The binder covers a surface formed by helices and loops toward the target's C-terminal end, together with a small piece of strand. The target is a Hint domain-containing protein from Roseovarius, and the 66-residue minibinder meets it with two helices and an N-terminal loop. All structures and binding effects described here are computed, not measured.

Target sequence: MQIRTTPETSGKTGRGENAVTCFTPGTMITTTTGRCAVNHLQPGDRVLTRDSGFQPVVWIGQRTCSAATQRSDPAQAPILIRAGALGPGLPAQDMIVSPRHRFLTTDPALLSALNETEALVEARALLGRPGISRTAPARQTYVHVLFDRHEIILSDNTWSESFRLDRINTQALIQDRETQVLAHFAPQGDQPAELQPPARTCLPCRDTAA

Starting binder: GRELLVLNEKQQAELDALHDEIDRMKDDYERKYGDGDNEEAMDRLWRRIYGKLYRLKQKAIKENEQ

A model of the two together, with the target as the first chain:
């Protein structure tokens, strides 16, 4: 299965592109053969997951967010997370992710209203913390990594989510004409509105101005 | 997990036609409900979309077994 790239878009942008969860090239993913840049992963590569051991990648996707889109909607700008901004040595290097990409958190302040010991928090919800900021507008390629289930994988030594077939990401795949991926996961009968339940509770995040 | 189902050229054309049908279904939904917040109608739309994708998958699996 080849990585499919979508054409660069510069048209109208709503919340659609801001909603898609993704890594950027150069993010190092822990695999059975060592660390592999996310943009070099292939279907079948076995990736360390927090819940399921090493699991094979089912599909790799790409999409591009133009600088023009980011200028017209600053909320679309990728989030920079400096090395160490999430804790000592975490991440191990600077990470750039899409704004809604979720990281595993055990922070009691974020979990105080929940009966949970772990949850997923969007990168944009961490803006304002030292070392976490938006990047300047520039053309950005995003990489999706999909497994059979929503997984939490080790990316630059930090636990963060895989691509999840929720309603928002499913809409993005349909827009990109990646319906073969959706057909693979579609169950018979009374089908849920979301194809993949989340690996953890996802913390709510209010939309923010740029 | 298993790799994605491999589609031949005919099956790919059927998927492309299904994509066009899904676009029409979404356009019809938007025409009827606009950007309104109708969770039940949206859930019905997605269940219908997933049903069509499931049937295409099952047809392709059966064809590949022959």
């Amino acid at each position: 299965m080849q990585i499919r790239t979508t054409p660069e878009t510069s048209g109208k942008t709503g919340r659609g592109e801001n909603a898609v969860t993704c890594f950027t090239p150069g993010t190092m993913i822990t695999t059975t053969t060592g660390r592999c840049a996310v943009n070099h992963l292939q279907p079948g590569d076995r990736v360390l997951t927090r819940d399921s051991g090493f699991q094979p990648v089912v599909w790799i996707g790409q999409r591009t967010c133009s600088a023009a889109t980011q200028r017209s909607d600053p909320a679309q700008a990728p989030i920079l997370i400096r090395a160490g901004a999430l804790g000592p040595g975490l991440p191990a290097q600077d990470m750039i992710v899409s704004p809604r990409h979720r990281f595993l958190t055990t922070d009691p302040a974020l979990l105080s209203a929940l009966n949970e010991t772990e949850a997923l928090v969007e990168a944009r919800a961490l803006l304002g913390r030292p070392g976490i900021s938006r990047t300047a507008p520039a053309r950005q390629t995003y990489v999706h990594v999909l497994f059979d289930r929503h997984e939490i994988i080790l990316s630059d030594n930090t636990w963060s989510e895989s691509f999840r077939l929720d309603r928002i990401n499913t809409q993005a795949l349909i827009q990109d004409r990646e319906t073969q991926v959706l057909a693979h996961f579609a169950p018979q009968g009374d089908q849920p509105a979301e194809l993949q339940p989340p690996a953890r509770t996802c913390l709510p995040c209010r939309d923010t101005a740029a | 997990g298993r790799e994605l189902l491999v589609l031949n050229e005919k099956q790919q054309a059927e998927l492309d036609a299904l994509h066009d049908e899904i676009d029409r279904m979404k356009d019809d939904y938007e025409r009827k409900y606009g950007d309104g917040d109708n969770e039940e109608a949206m859930d019905r739309l997605w269940r219908r979309i997933y049903g069509k994708l499931y049937r295409l998958k099952q047809k392709a699996i059966k064809e590949n077994e022959q």

Each mutant is built on and compared with the reference, the best design so far. Mutations are always in the binder. Residues numbered above 66 belong to the target, and lower numbers to the binder unless stated otherwise.

## Asp16Glu

Asp16, in the binder's first helix, has a backbone hydrogen bond with the target's Arg177. Does Asp16Glu render the binder less effective?

Result: No, it is predicted to be about equally effective, and the starting design remains the reference. Glu16 only grazes Arg177, suggesting that the hydrogen bond contributes little.

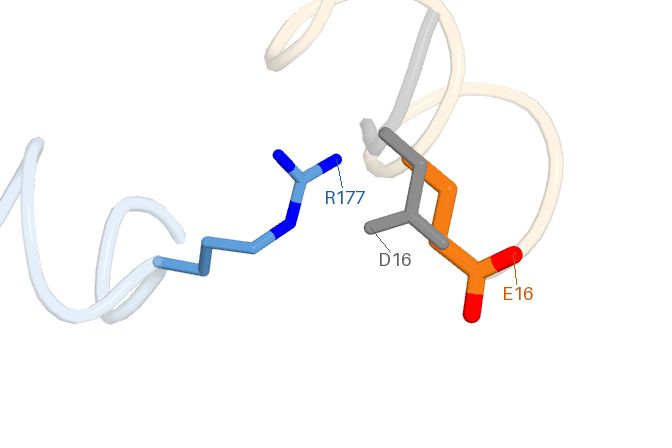
Asp16Glu beside Arg177, with the old side chain gray, the new one orange and target residues blue. Here and below, any dashes link polar atoms that lie close in one sampled model; some don't hold up in repeat predictions, and the text doesn't count them.

## Leu4Met and Asp23Leu

Leu4, in the N-terminal loop, rests against the target's Trp59, Val181 and His184, while Asp23 in the first helix brushes Ile174 and Arg177. Would weaker binding be expected from Leu4Met with Asp23Leu?

Result: No, far better binding is predicted, and this mutant becomes the reference. Met4 keeps those neighbors and adds Gln180. Leu23 still only brushes Ile174 and Arg177, and Asp16 loses its hydrogen bond. A flexible methionine may fit better, and removing a charge near Ile174 may help, but neither mutation can be credited alone.

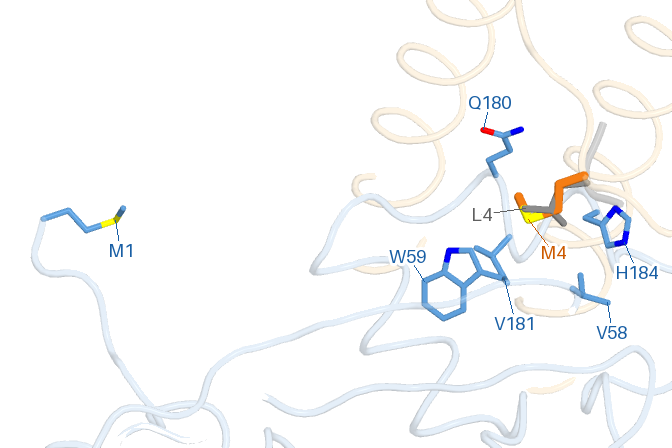
Leu4Met among the target's Trp59, Gln180, Val181 and His184.

## Tyr54Leu

Tyr54, in the second helix, lies against a target loop at Ala186, Pro187 and Gln188. Should we expect Tyr54Leu to boost binding?

Result: No, expect a decline, so tyrosine stays. Leu54 reaches the same residues, while Trp46 loses contact with Ala193. Flat rings often stack well on proline, which a branched side chain may imitate poorly.

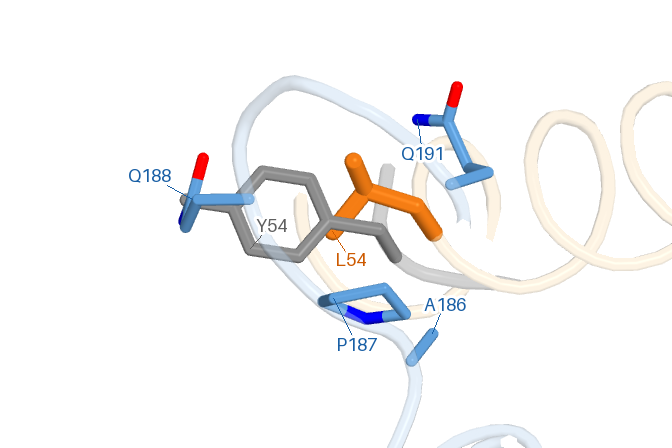
Tyr54Leu against Ala186, Pro187 and Gln188.

## Arg2Glu

Arg2, in the N-terminal loop, forms a salt bridge with Asp148 and a backbone hydrogen bond with His184. What would you expect Arg2Glu to do to binding, if anything?

Result: Probably nothing, by the prediction, and the reference stands. Reversing the charge removes the salt bridge but spares the backbone bond, so the bridge appears dispensable.

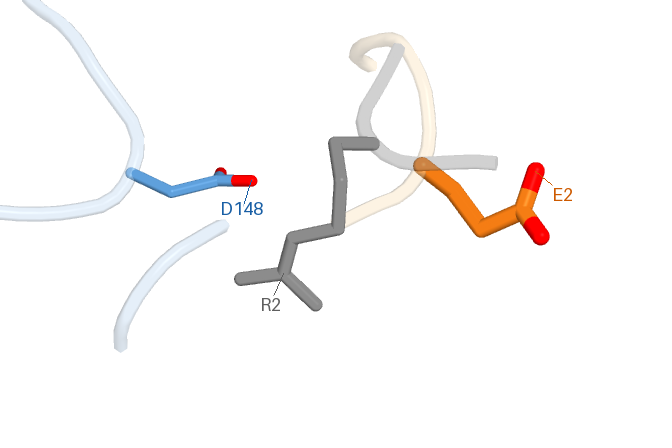
Arg2Glu with the target's Asp148.

## His19Trp and Trp46Gln

His19, in the first helix, contacts Ile174, Arg177 and Thr179 and hydrogen-bonds to Arg177. Trp46, in the second, spreads across Arg167, Thr170, Gln171, Ile174 and Ala193. After His19Trp and Trp46Gln, how well does the binder bind?

Result: Far less well, according to the prediction, and neither mutation is kept. Trp19 adds Leu182 and hydrogen-bonds to the Ile174 backbone instead of Arg177. Gln46 retains only Ala193, and Ile22 parts from Ile174. Bulk at 19, lost hydrophobic surface at 46, or both could be responsible.

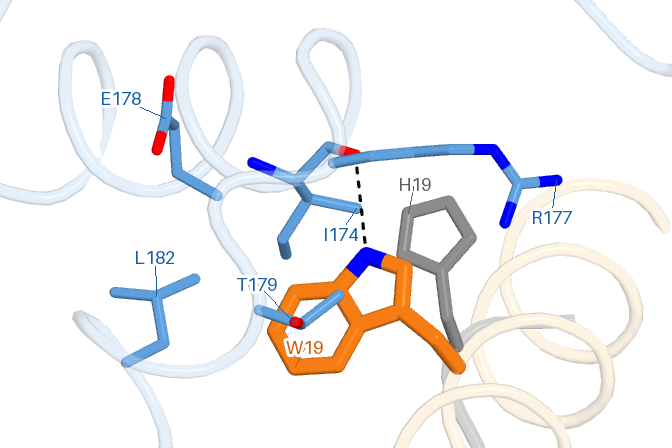
His19Trp near Ile174, Arg177, Thr179 and Leu182.

## Tyr54Phe

Tyr54 carries a hydroxyl on the ring that meets Ala186, Pro187 and Gln188. Does removing it with Tyr54Phe make the binder less effective?

Result: No, predicted binding is about the same, and the reference is unchanged. Phe54 keeps the loop contacts, although Trp46 leaves Ala193 and Arg47 loses a hydrogen bond to the Gln191 backbone. The ring seems to matter more than the hydroxyl. Because the Ala193 contact also disappears here, its loss is unlikely to explain the leucine result.

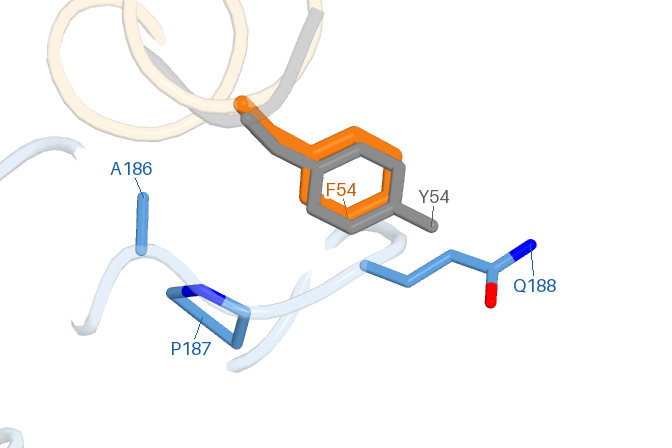
Tyr54Phe beside Ala186, Pro187 and Gln188.

## Lys57Thr

Lys57, in the second helix, leans on Ala183 and His184 and hydrogen-bonds to the backbone of His184 and Ala186. Would the Lys57Thr mutant be expected to bind less well than the reference?

Result: Yes, far weaker binding is predicted, so lysine stays. Thr57 bonds only to the Ala183 backbone. Trp46 and Arg47 also lose contacts, and gains elsewhere, including a salt bridge from Glu39 to Arg167, do not compensate. A target helix ends here, and its carbonyl oxygens probably favor a long, positively charged donor.

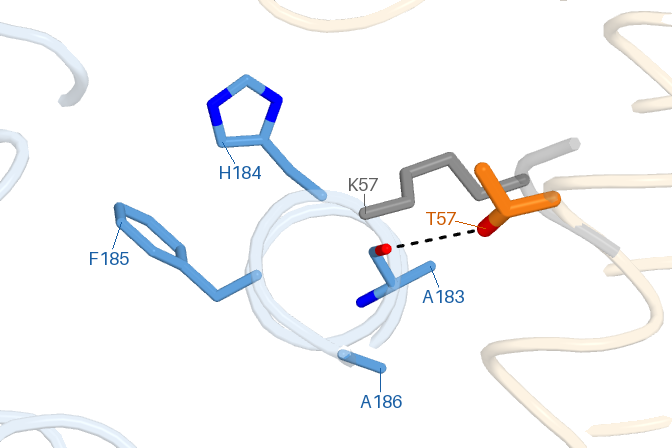
Lys57Thr with Ala183, His184, Phe185 and Ala186.

## Tyr54Val

Return to Tyr54 and its partners Ala186, Pro187 and Gln188. Should we expect a boost from Tyr54Val?

Result: No, expect a steep decline, and the mutation is dropped. Val54 no longer reaches Gln188. Met4 loses the target's Trp59 and Trp46 loses Ala193, though Glu3 gains a backbone hydrogen bond with His184. Valine is probably too short to cover the loop, and its branching next to the backbone suits a helix poorly.

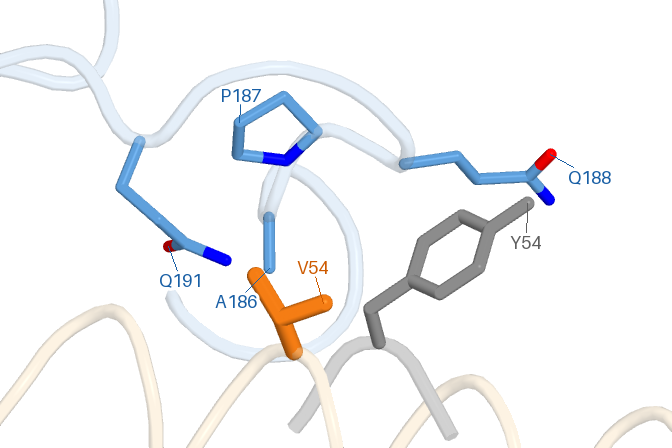
Tyr54Val near Ala186, Pro187 and Gln188.

## His19Thr

His19 sits against Ile174, Arg177 and Thr179, with a hydrogen bond to Arg177. What, if anything, would you expect His19Thr to do to binding?

Result: It is predicted to strengthen it greatly, and this mutant becomes the reference. Thr19 touches Arg177 and Thr179 and now hydrogen-bonds to Thr179. Asp16 regains its backbone bond with Arg177, and Leu23 settles onto Ile174. A small, neutral side chain may let this helix sit more snugly.

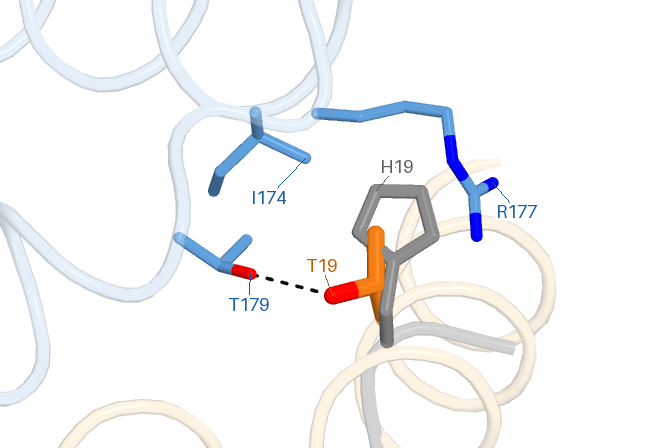
His19Thr beside Ile174, Arg177 and Thr179.

## Tyr54His

In this reference, Tyr54 still covers Ala186, Pro187 and Gln188. How well does the binder bind after Tyr54His?

Result: About as well as before, by the prediction, so tyrosine remains. His54 keeps those contacts and adds a hydrogen bond to the Ala186 backbone, while Tyr50 gains contact with Thr170. Even a polar ring serves, which points to flat shape as the useful property.

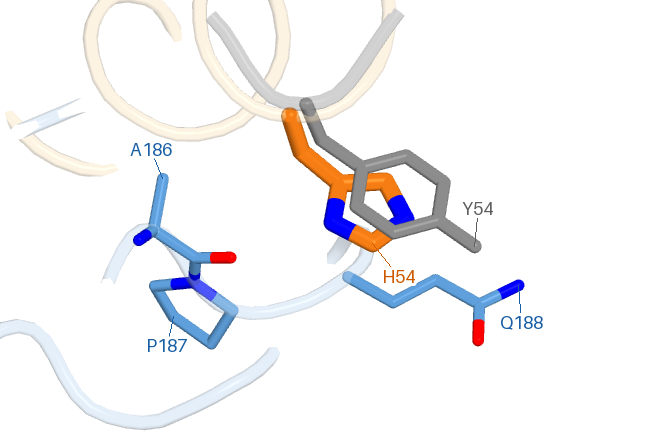
Tyr54His against Ala186, Pro187 and Gln188.

## Tyr54Phe alongside Thr19

Tyr54 has the same loop partners as when position 19 is histidine. With Thr19 present, does Tyr54Phe render the binder less effective?

Result: No, it is computed to be about as effective, and the reference holds. Phe54 preserves the contacts with Ala186, Pro187 and Gln188, so the hydroxyl again looks optional.

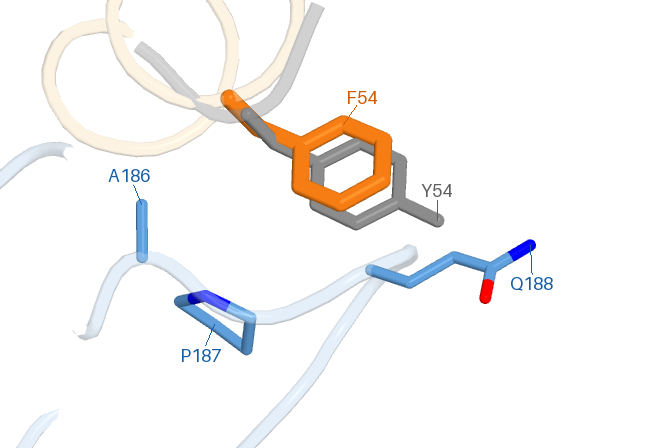
Tyr54Phe with the target's Ala186, Pro187 and Gln188.

## Thr19Asp

Thr19 touches Arg177 and Thr179 and hydrogen-bonds to the latter. Would weaker binding be expected from Thr19Asp?

Result: Yes, much weaker binding is expected, and threonine stays. Asp19 makes the same contacts, while Leu15 loses Thr179 and Leu23 gains Arg177. These shifts hardly explain so large a drop. One possibility is that stripping water from a carboxylate costs more than the nearby arginine repays.

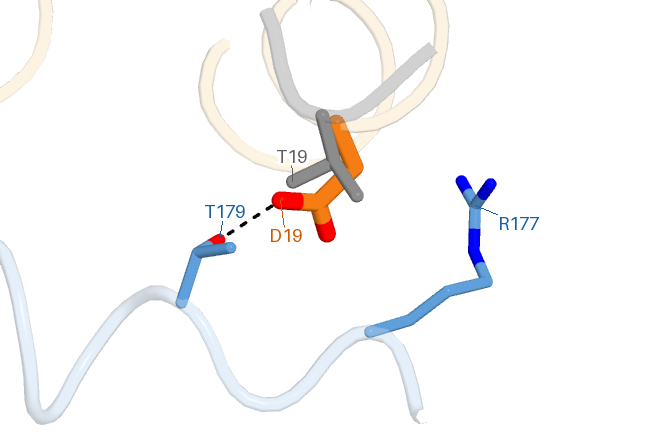
Thr19Asp beside Arg177 and Thr179.

## Arg47Asp and Lys57Phe

Arg47, in the second helix, skims Asp190 and Pro192. Lys57 rests on His184 and bonds to the backbone of Ala183, His184 and Ala186. Should we expect Arg47Asp with Lys57Phe to boost binding?

Result: No, expect a decline, and both are set aside. Asp47 just reaches Arg167, and Phe57 lies against Leu182, Ala183 and Ala186 without the hydrogen bonds. The binder shifts on the target, with Leu5 and Leu7 gaining contacts as Arg2 and Met4 lose some. Losing the lysine's bonds is a plausible cause, but the charge reversal at 47 may contribute.

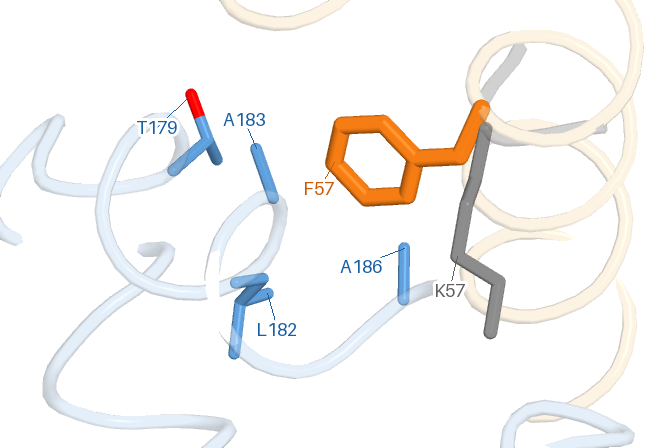
Lys57Phe near Leu182, Ala183 and Ala186, with the old binder laid onto the new pose.

## Trp46Leu

Trp46 lies across a helical patch made of Arg167, Thr170, Gln171 and Ile174. What would you expect Trp46Leu to do to the strength of binding?

Result: Stronger binding is predicted, and this mutant becomes the reference. Leu46 itself touches only Arg167. However, Lys26 now meets Gln171 and hydrogen-bonds to Gln175, and Leu23 gains Arg177, while Leu15 loses Thr179 and Lys57 no longer rests on His184. A smaller hydrophobic residue may leave room for the first helix to engage.

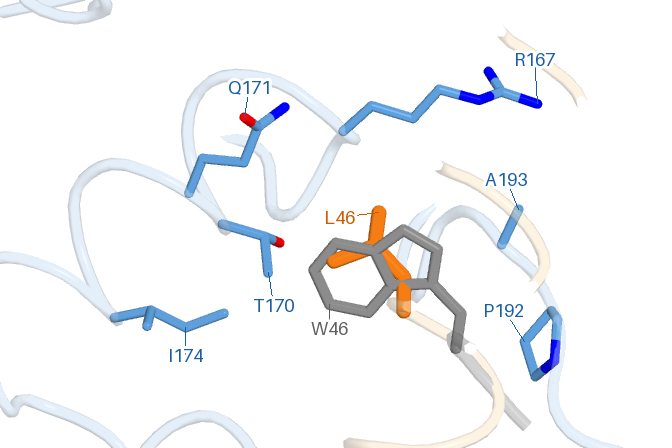
Trp46Leu among Arg167, Thr170, Gln171 and Ile174.

## Tyr54Phe alongside Leu46

With Leu46 in the same helix, Tyr54 continues to meet Ala186, Pro187 and Gln188. After Tyr54Phe, how well does this binder bind?

Result: The prediction is about as well as before, and Tyr54 is retained. The contacts are unchanged, consistent with the ring doing the work in each background tested.

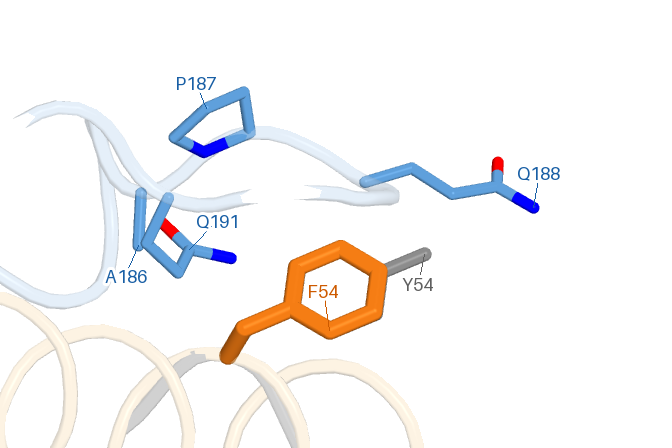
Tyr54Phe near Ala186, Pro187, Gln188 and Gln191.

## Lys57Arg

Lys57 now leans on Ala183 and bonds to the backbone of Ala183, His184 and Ala186. Does Lys57Arg leave the binder less effective?

Result: No, it is modelled as about equally effective, and the reference keeps lysine. Arg57 preserves the backbone bonds, though it no longer leans on Ala183 and Asp35 loses its salt bridge with the target's Arg15. Either long, positive donor appears to suit this site.

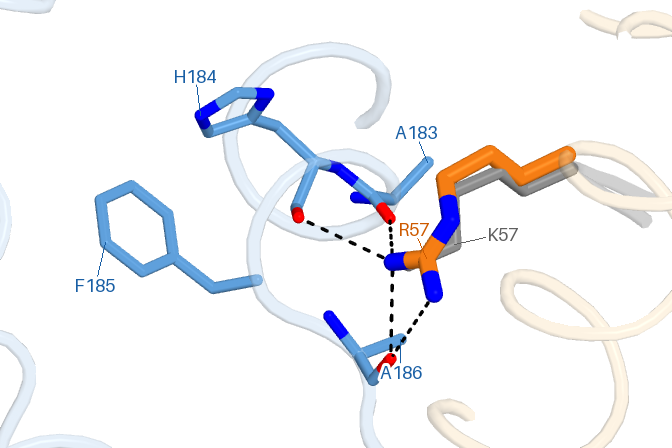
Lys57Arg beside Ala183, His184, Phe185 and Ala186.

## Glu3Gln and Ile22Ser

Glu3, in the N-terminal loop, makes glancing contact with His184, and Ile22 in the first helix presses on Ile174. Would the mutant with Glu3Gln and Ile22Ser be expected to bind less well?

Result: No, comparable binding is predicted, and neither mutation is carried forward. Gln3 stays at the fringe of His184, Ser22 scarcely reaches Ile174, and Leu23 gains Gln175. The Ile22 contact may be minor, or other changes may offset its loss.

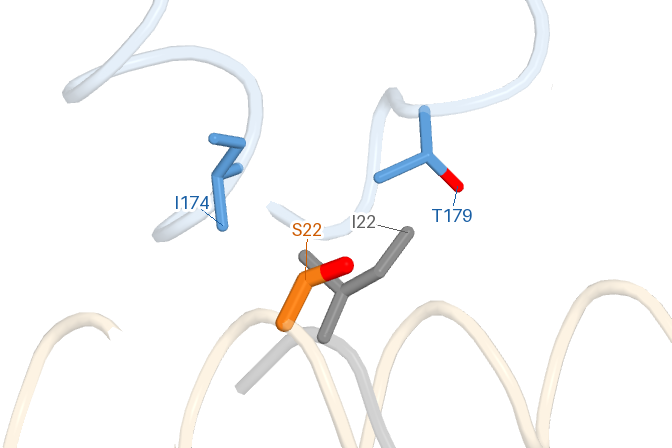
Ile22Ser with Ile174 and Thr179.

## Glu3Gln

Now take Glu3 by itself, with its light touch on His184. Should we expect Glu3Gln to boost binding?

Result: No, expect essentially no change, so the reference stands. Gln3 touches His184 just as lightly. This makes it unlikely that Gln3 masks a substantial penalty from Ser22 in the paired mutant.

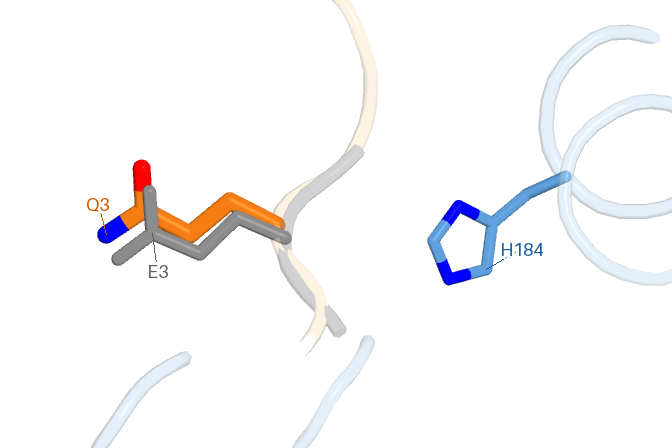
Glu3Gln beside the target's His184.

## What the target favors

The best design carries Leu4Met, His19Thr, Asp23Leu and Trp46Leu. It is predicted to bind far better than the start, and its interface is modelled with confidence.

Final binder: GREMLVLNEKQQAELDALTDEILRMKDDYERKYGDGDNEEAMDRLLRRIYGKLYRLKQKAIKENEQ

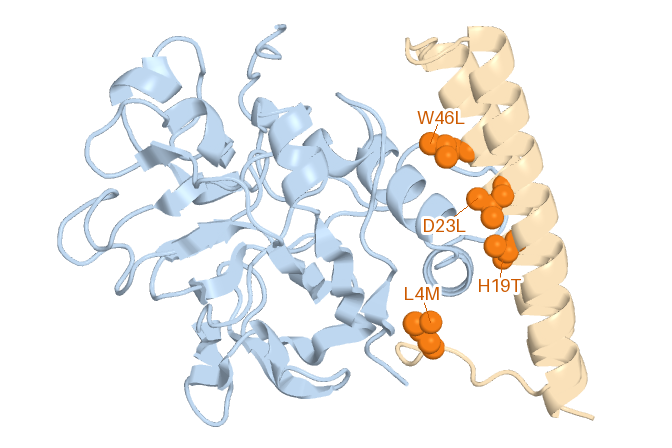
The final complex, with the target pale blue, the binder pale orange and side chains that differ from the start as orange spheres.

In the second helix, the predictions favor a flat ring at 54, whether tyrosine, phenylalanine or histidine, against the loop around Pro187. They favor lysine or arginine at 57 to reach the backbone of Ala183, His184 and Ala186, and leucine over tryptophan at 46. Tyr50, Leu53 and the salt bridge from Asp43 to Arg167 also line this face, though no mutant tests them.

In the first helix, they favor a small, neutral hydrogen-bonding residue, threonine, at 19 beside Thr179. Hydrophobic Leu23 near Ile174 and Met4 in the loop near the target's Trp59 are supported only as a pair. Positions 2, 3, 16 and 22 tolerate the substitutions tried.

The predictions argue against leucine or valine at 54, a short side chain such as threonine at 57, and a negative charge at 19. They also disfavor Trp19 combined with Gln46, and Asp47 combined with Phe57.